User: The target is the TnpV protein from Enterococcus.

Target sequence: MNSQSIQLSNQKKYDQPLQDYGVIAKEYLKEKYLIQYTTLLTEGTLMEYLHELQTEAINQEMLLEEEMLQERSYPKTENPLVIEAHLKVIQSLAREQVITDLQIQIDNL

Starting nanobody, numbered sequentially along the chain: QLQLVESGGGLVQAGGSMRLSCAASRNIYHSIVGWHRQAPGKQRELVAKIFFGGTNYADSVKGRFTISRDNTKNTVYLQMNSLKVEDTAVYYCAALPLLSTRYYWGQGTQVTVSS

A model of the two together, with the target as the first chain:
């Protein structure tokens, strides 16, 4: 996997399709701030911006989940279904916060 | 933590030029970076902002001030030409890193324009 992954990672990463948070950011920017969207597009910096937002959003979610796990200690039970539900709540809360932060970032353009 | 340090301020005669620098403690390549100023008794106002190749200027400085950056030095500049007495203020650098919840501010540098 390393040699094939290395060759793919040497492609211009900003030419790759956006995923998840990158798509959310693109749609929000285009819908709410069409002038800013068009400016970034004509300057050739739109995809770099959206890819960097996508990457940072993923990193922020991971950091928020870790912080929330420290604040919201695991349930004192061995029931795997209760533990799994607790983790899914944390993931959902972290995701909602990251989406909010994406919108705030774009609002500041 | 991001730290910003402004430099280059001082005393200059009206009509003169001055260049301010804002050195960042880490990469600000994808940050929104701006210069703000605050004259005595007045509210702080945005002077110039840069994000990638896009720049915005307050109307009072258009054509006289130029914001630019050198990403290899993590530094943003404000070139101020045709200075006026009313440009006298403390100039602050501010940066909003990608997905940051807050702006980071420098401590400011004094610019005094004498007639």

Model: All structures and binding effects here are computed rather than measured, so they may be mistaken.

User: The binder's K49, in CDR2, only grazes the target's N108 and L109. What does K49->Y do?

Model: It is computed to be unfavorable, so the starting design remains the incumbent, the best so far. The variant cannot be placed reliably on the target, and lysine's faint contacts do little to explain why.

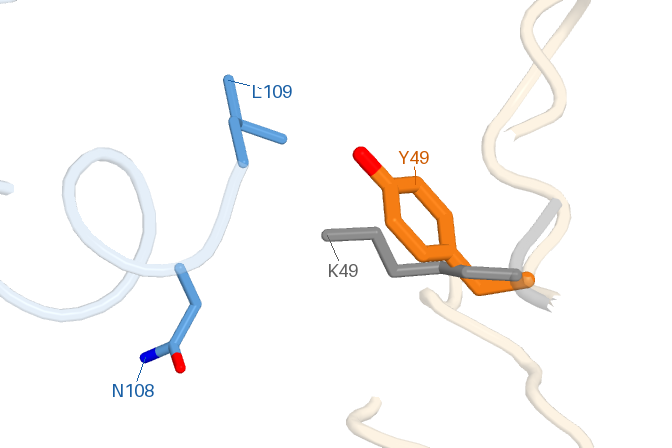
K49->Y overlaid on the earlier pose near target N108 and L109, with the old side chain gray, the new one orange and target residues blue. Each close-up shows one of several predicted models, with close polar atoms joined by dashes; the text goes by what most predictions agree on, which may be fewer bonds.

User: In CDR1, Y29 brushes target E48, while H30 hydrogen-bonds to E48 and rests against E52. How does Y29->R + H30->Y fare?

Model: The pair is computed to be favorable and becomes the incumbent. R29 forms a salt bridge with E48, while Y30 keeps the hydrogen bond and lies against both glutamates. The binder's F52 also reaches target L40. A positive charge and a larger polar ring plausibly suit this acidic helix, though this variant cannot separate their contributions.

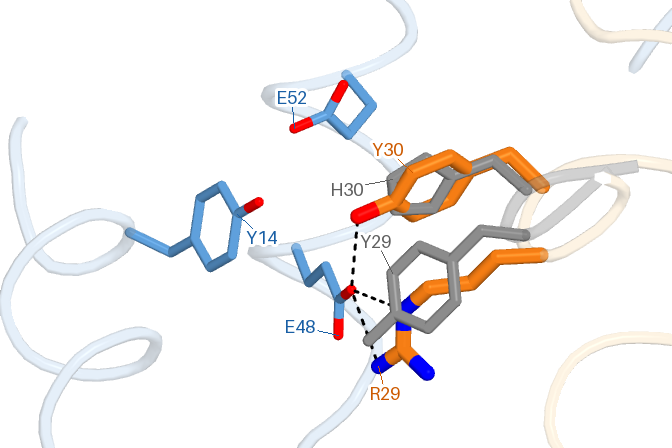
Y29->R + H30->Y with target Y14, E48 and E52.

User: F52 in CDR2 sits against target L40, T45, E48 and Y49. What about F52->Y?

Model: The computed effect is strongly unfavorable, and F52 stays. No dependable binding geometry emerges. Tyrosine adds only a hydroxyl, which suggests that this partly hydrophobic site lacks either room or a partner for it.

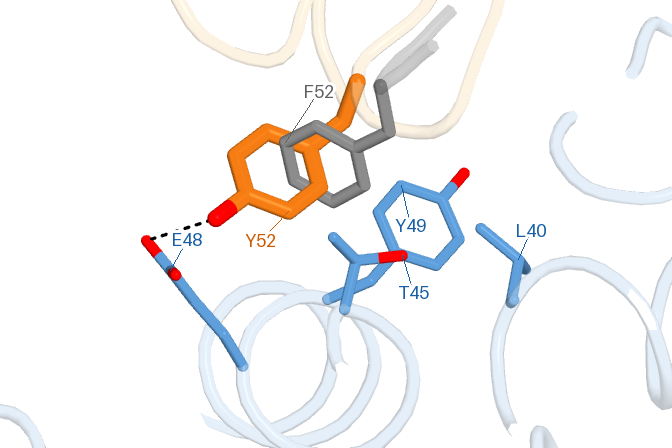
F52->Y among target L40, T45, E48 and Y49.

User: And L98->A, in CDR3, where the leucine contacts target Y49, E52 and L53?

Model: This mutation is computed to be highly unfavorable and is dropped. The binder's placement becomes uncertain, probably because alanine is too short to cover the helix face that leucine fills.

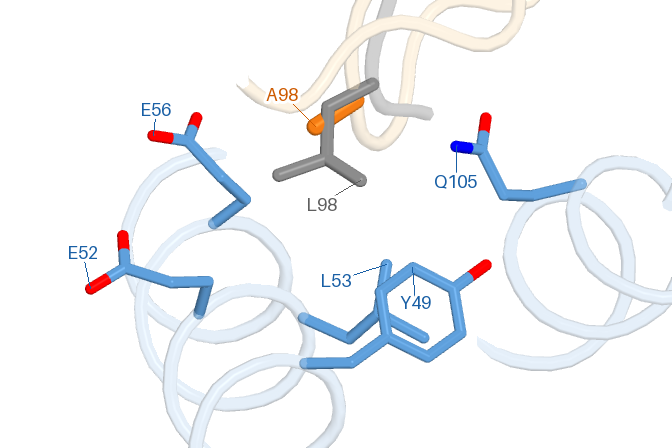
L98->A facing target Y49, E52, L53, E56 and Q105.

User: The binder's R29 has its salt bridge to target E48. What happens with R29->L?

Model: The prediction is unfavorable, so arginine is kept. L29 makes no lasting target contact, and binder F52 loses target L40. Charge pairing seems to be what this position offers, and neither leucine nor the original tyrosine supplies it.

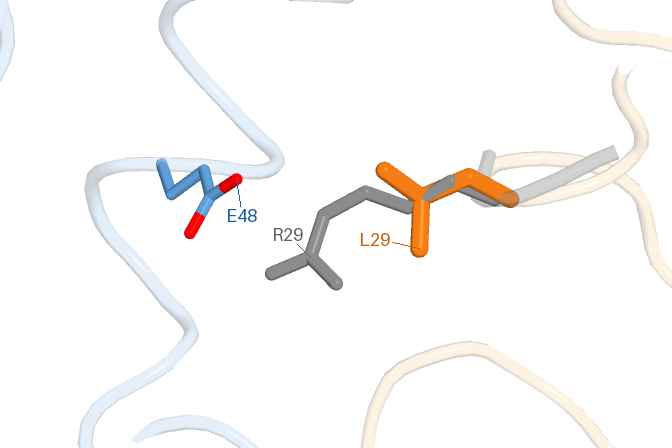
R29->L beside target E48.

User: I32 in CDR1 leans on N108 and L109 at the target's C-terminus. How does I32->V compare?

Model: Valine is computed to be favorable, making this variant the incumbent. One carbon smaller, it keeps the L109 contact and eases away from N108. With no contact gained, the reason for the improvement is unclear.

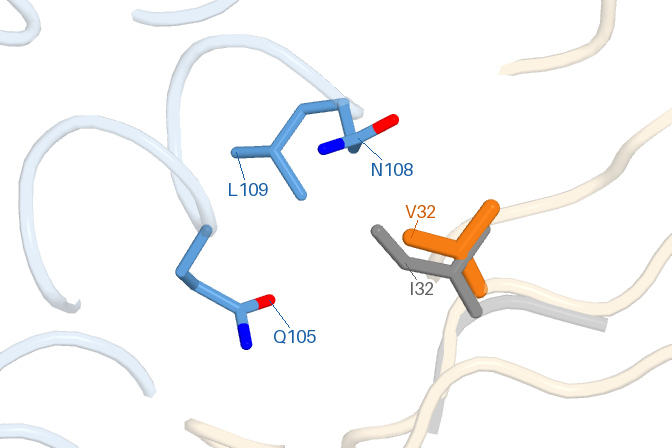
I32->V with target Q105, N108 and L109.

User: V32 touches target L109. L99 in CDR3 lies among target L53, E56, A57, Q60, D101 and L102, with a backbone hydrogen bond to Q60. What does V32->Q + L99->R give?

Model: Together they are computed to be very unfavorable, and neither is carried forward. The model finds no trustworthy arrangement for the complex. Burying a charge in leucine's niche may be costly, but the polar glutamine could also contribute.

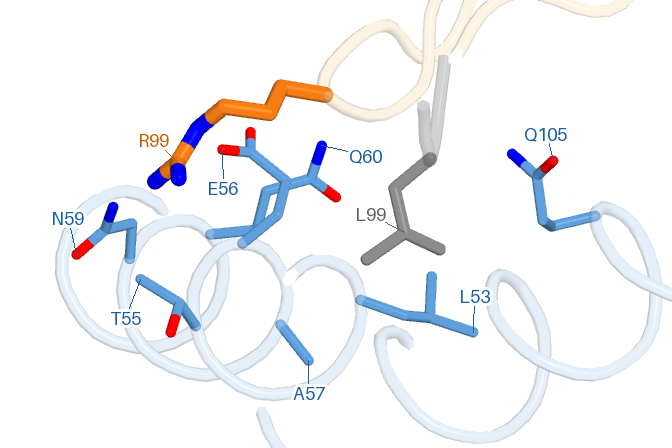
L99->R overlaid on the earlier pose, near target L53, E56, A57, Q60 and Q105.

User: K49 now hydrogen-bonds to the backbone of target L109, and the backbone of P97 in CDR3 bonds to target Q105. What about K49->L + P97->D?

Model: The result is predicted to be strongly unfavorable, so the incumbent stands. No clear binding mode appears. Leucine cannot make lysine's hydrogen bond, and aspartate may loosen the loop while adding negative charge near an acidic surface. Either could be responsible.

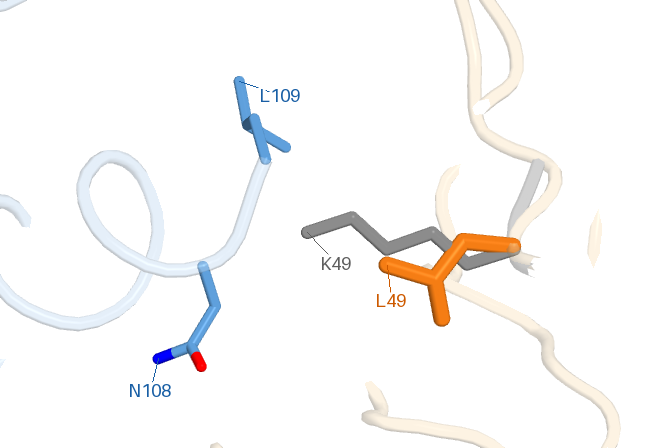
K49->L superimposed on the earlier pose beside target N108 and L109.

User: G53 in CDR2 hydrogen-bonds through its backbone to target E43. What is the effect of G53->H?

Model: Histidine is computed to be unfavorable by a wide margin, and glycine stays. The variant has no reliable docked position. The ring may fit poorly in the loop as it stands, though no contacts confirm that.

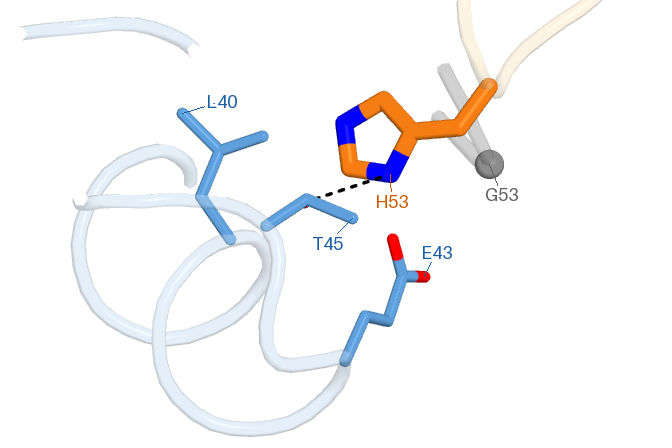
G53->H near target L40, E43 and T45.

User: Its neighbor G54 just skims target E43. How does G54->I do?

Model: It is computed to be favorable and joins the incumbent. I54 nestles against target Q36, T39, L40 and L109. Binder N56 gains a hydrogen bond to the L109 backbone as K49 loses its own, while binder F51 and F52 lose target L40 and Y49, respectively. The added hydrophobic coverage likely outweighs those losses.

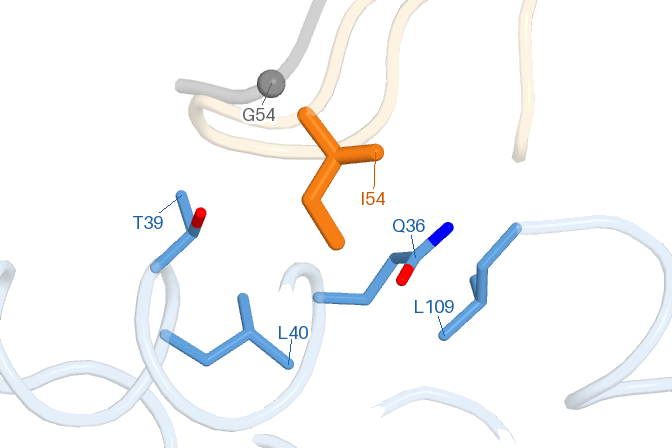
G54->I with target Q36, T39, L40 and L109.

User: In this incumbent, V32 only lightly touches target Q105, N108 and L109. What does the reversal V32->I do?

Model: It comes out about neutral, so V32 remains. Isoleucine again meets N108 and L109 without a predicted benefit. Valine's earlier advantage may therefore depend on the surrounding residues.

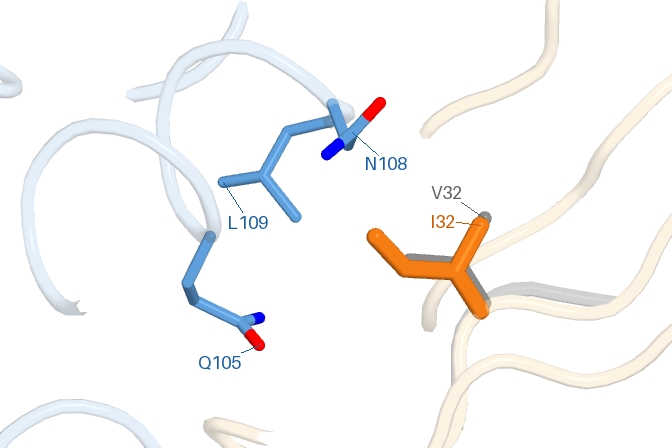
V32->I beside target Q105, N108 and L109.

User: S100 in CDR3 has no consistent contact with the target. And S100->R?

Model: The computed effect is neutral, and serine is retained. R100 forms a salt bridge with target E56, but binder L99 loses its backbone hydrogen bond to target Q60. The two changes may offset each other.

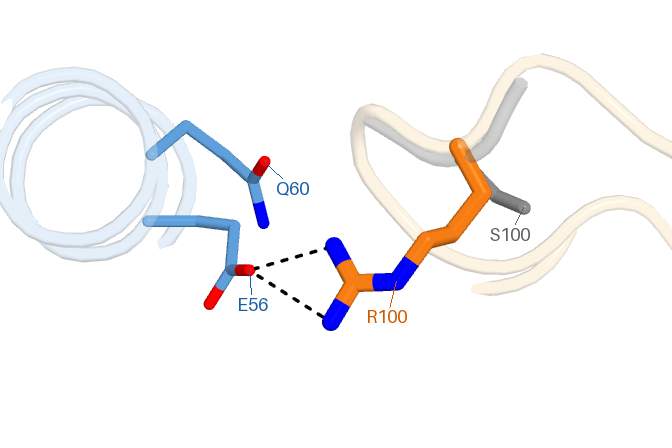
S100->R with target E56 and Q60.

User: The binder's I54 covers target Q36, T39, L40 and L109. How does I54->N compare?

Model: Asparagine is computed to be unfavorable, so I54 stays. N54 touches Q36 and T39 and hydrogen-bonds to T39, but gives up both leucines. Binder F51 and F52 regain target L40 and Y49, while binder N56 loses its bond to L109. A polar contact apparently cannot replace the nonpolar bridge between the leucines.

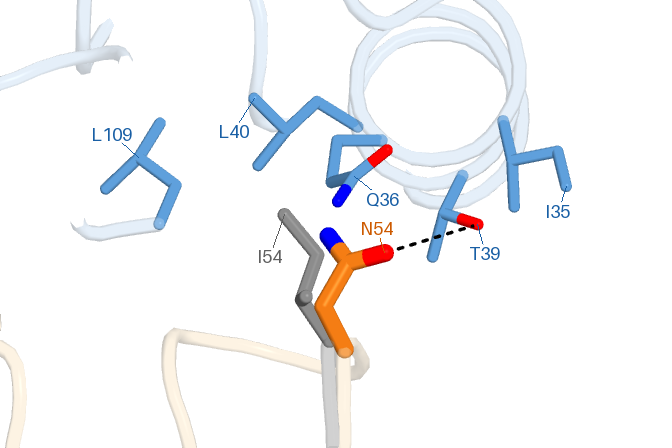
I54->N among target I35, Q36, T39, L40 and L109.

User: G53 has its backbone bond to target E43, and T101 in CDR3 makes no stable contact. What about G53->A + T101->V?

Model: The prediction is essentially unchanged, and neither is adopted. A53 keeps the backbone bond and also rests against E43, while V101 finds no steady partner. In this setting, position 53 appears not to require glycine.

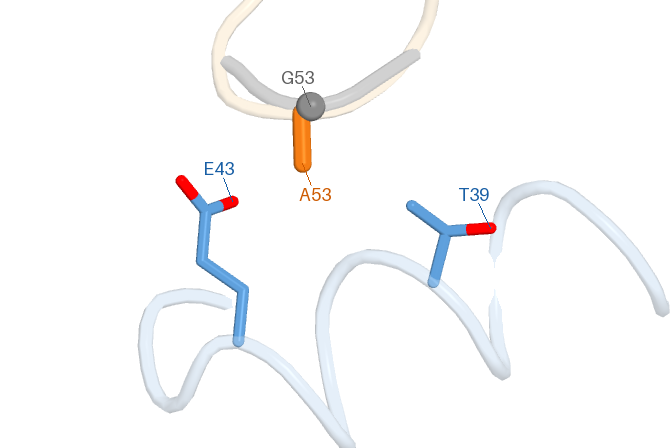
G53->A next to target T39 and E43.

User: L98 still lies against target Y49, E52 and L53. What does L98->P do?

Model: This variant is computed to be unfavorable and is set aside. P98 merely brushes target L53, E56 and Q105. Binder I54 loses L109 and L99 loses its bond to Q60, although binder Y30 and F51 pick up target Y49 and L40. As with alanine, the likely problem is insufficient reach.

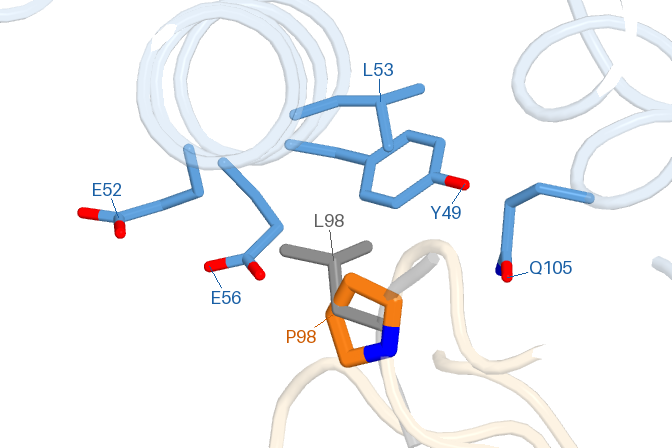
L98->P facing target Y49, E52, L53, E56 and Q105.

User: The binder's Y30 hydrogen-bonds to target E48 and lies across E48 and E52. How does Y30->K fare?

Model: The swap is computed to be unfavorable, so tyrosine remains. K30 contacts E52 and forms a salt bridge with it, but lets go of E48, and binder L96 loses target N108. A ring spanning both glutamates seems more useful here than a charge paired with one.

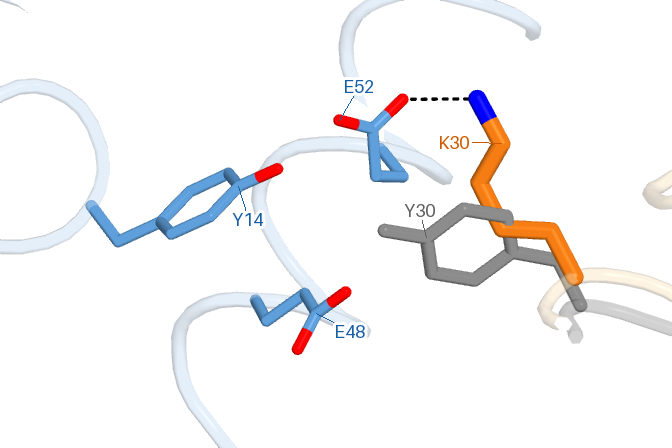
Y30->K with target Y14, E48 and E52.

User: S31 in CDR1 has no persistent contact, while I54 meets target Q36, T39, L40 and L109. What about S31->A + I54->N?

Model: An unfavorable result is computed, leaving the incumbent in place. A31 does not engage the target, and N54 again trades the leucines for a hydrogen bond to T39, with the same shifts at binder F51, F52 and N56. Binder Y103 gains a hydrogen bond to target N108. Since I54->N is unfavorable alone, it probably accounts for the decline.

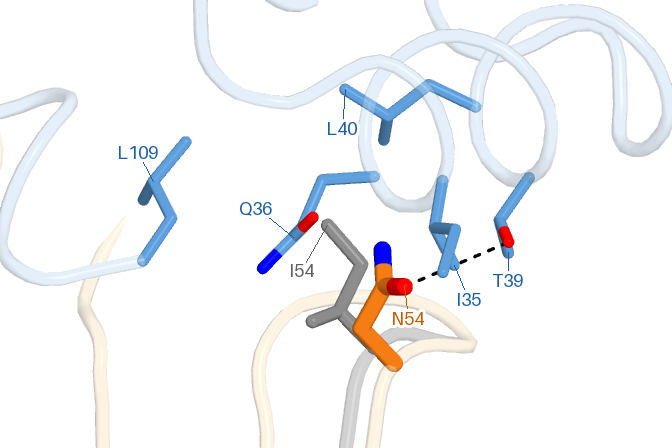
I54->N in the double variant, with target I35, Q36, T39, L40 and L109.

User: L99 sits among target L53, E56, A57, Q60, D101 and L102, its backbone bonded to Q60 and Q105. What happens with L99->N?

Model: It is computed to be unfavorable, and leucine is kept. N99 touches only E56, and binder I54 and N56 both lose target L109. New contacts from binder F51, P97 and T101 to target L40, Q105 and D101, respectively, do not compensate. This niche between helices probably prefers a hydrophobic side chain, consistent with the variant containing L99->R.

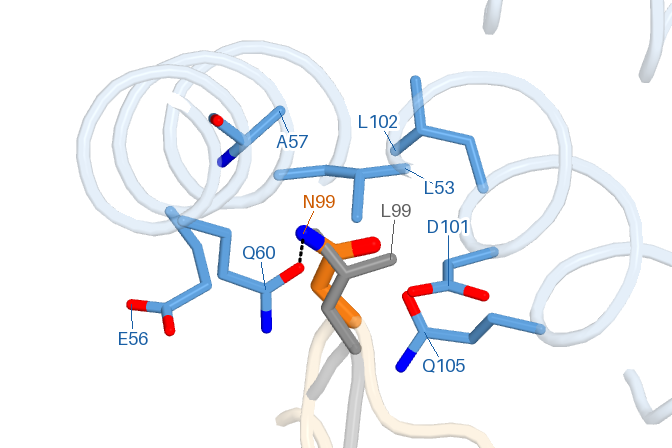
L99->N among target L53, E56, A57, Q60, D101, L102 and Q105.

User: And G53->K, where the binder's glycine backbone bonds to target E43?

Model: Lysine is computed to be roughly neutral, so G53 stays. K53 lies against E43 without a salt bridge, and the backbone bond disappears, perhaps an even trade. Size alone thus cannot explain the histidine result, which may reflect ring shape or the loop without I54.

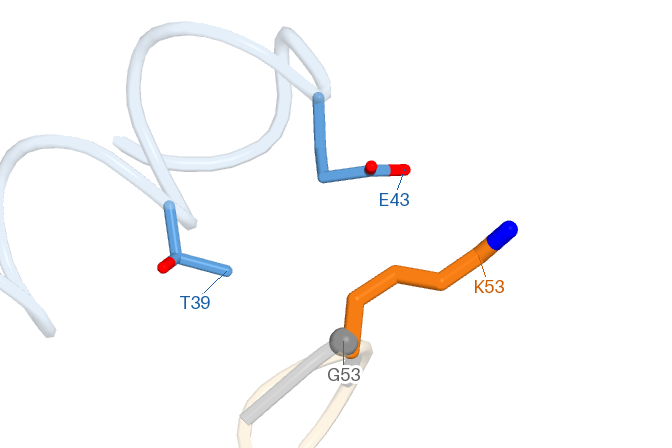
G53->K beside target T39 and E43.

User: Which design is best overall, and what does this target want from a binder?

Model: The best carries Y29->R + H30->Y + I32->V + G54->I. It is computed to be far more favorable than the start, with a confidently predicted interface.

Its sequence: QLQLVESGGGLVQAGGSMRLSCAASRNIRYSVVGWHRQAPGKQRELVAKIFFGITNYADSVKGRFTISRDNTKNTVYLQMNSLKVEDTAVYYCAALPLLSTRYYWGQGTQVTVSS

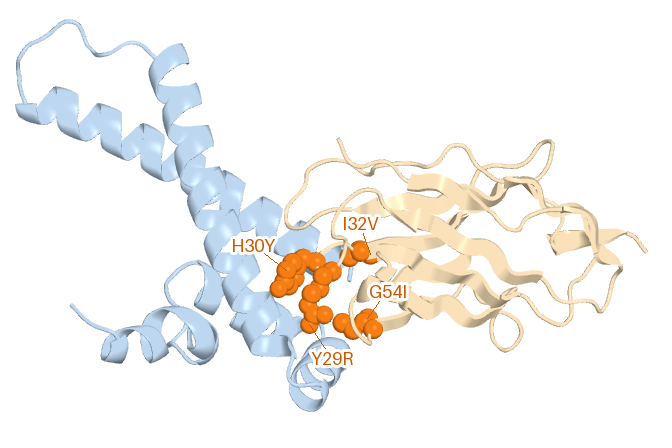
The whole final complex, with the target pale blue, the binder pale orange and side chains that differ from the start as orange spheres.

The predictions favor a hydrophobic center. In CDR3, that means leucine at 98 against target Y49, E52 and L53, and leucine at 99 between the helices bearing L53 and L102, with binder L96 against target N108. In CDR2, F51 covers target Y49 and L109, F52 covers L40 and T45, and isoleucine at 54 links L40 to L109.

Around that center, they favor specific polar partners: arginine at 29 for target E48, and tyrosine at 30 across E48 and E52. Binder K49 and N56 hydrogen-bond to the backbone of target N108 and L109, respectively. Position 32 accepts valine or isoleucine, and with I54 present, position 53 tolerates alanine or lysine.

They disfavor shortening L98, placing polar side chains at 54 or 99, adding a hydroxyl to F52, and, at least in the settings tried, tyrosine at 49 or histidine at 53. Although the target surface is acidic, new salt bridges from positions 30 and 100 bring no predicted gain when other contacts are lost along the way.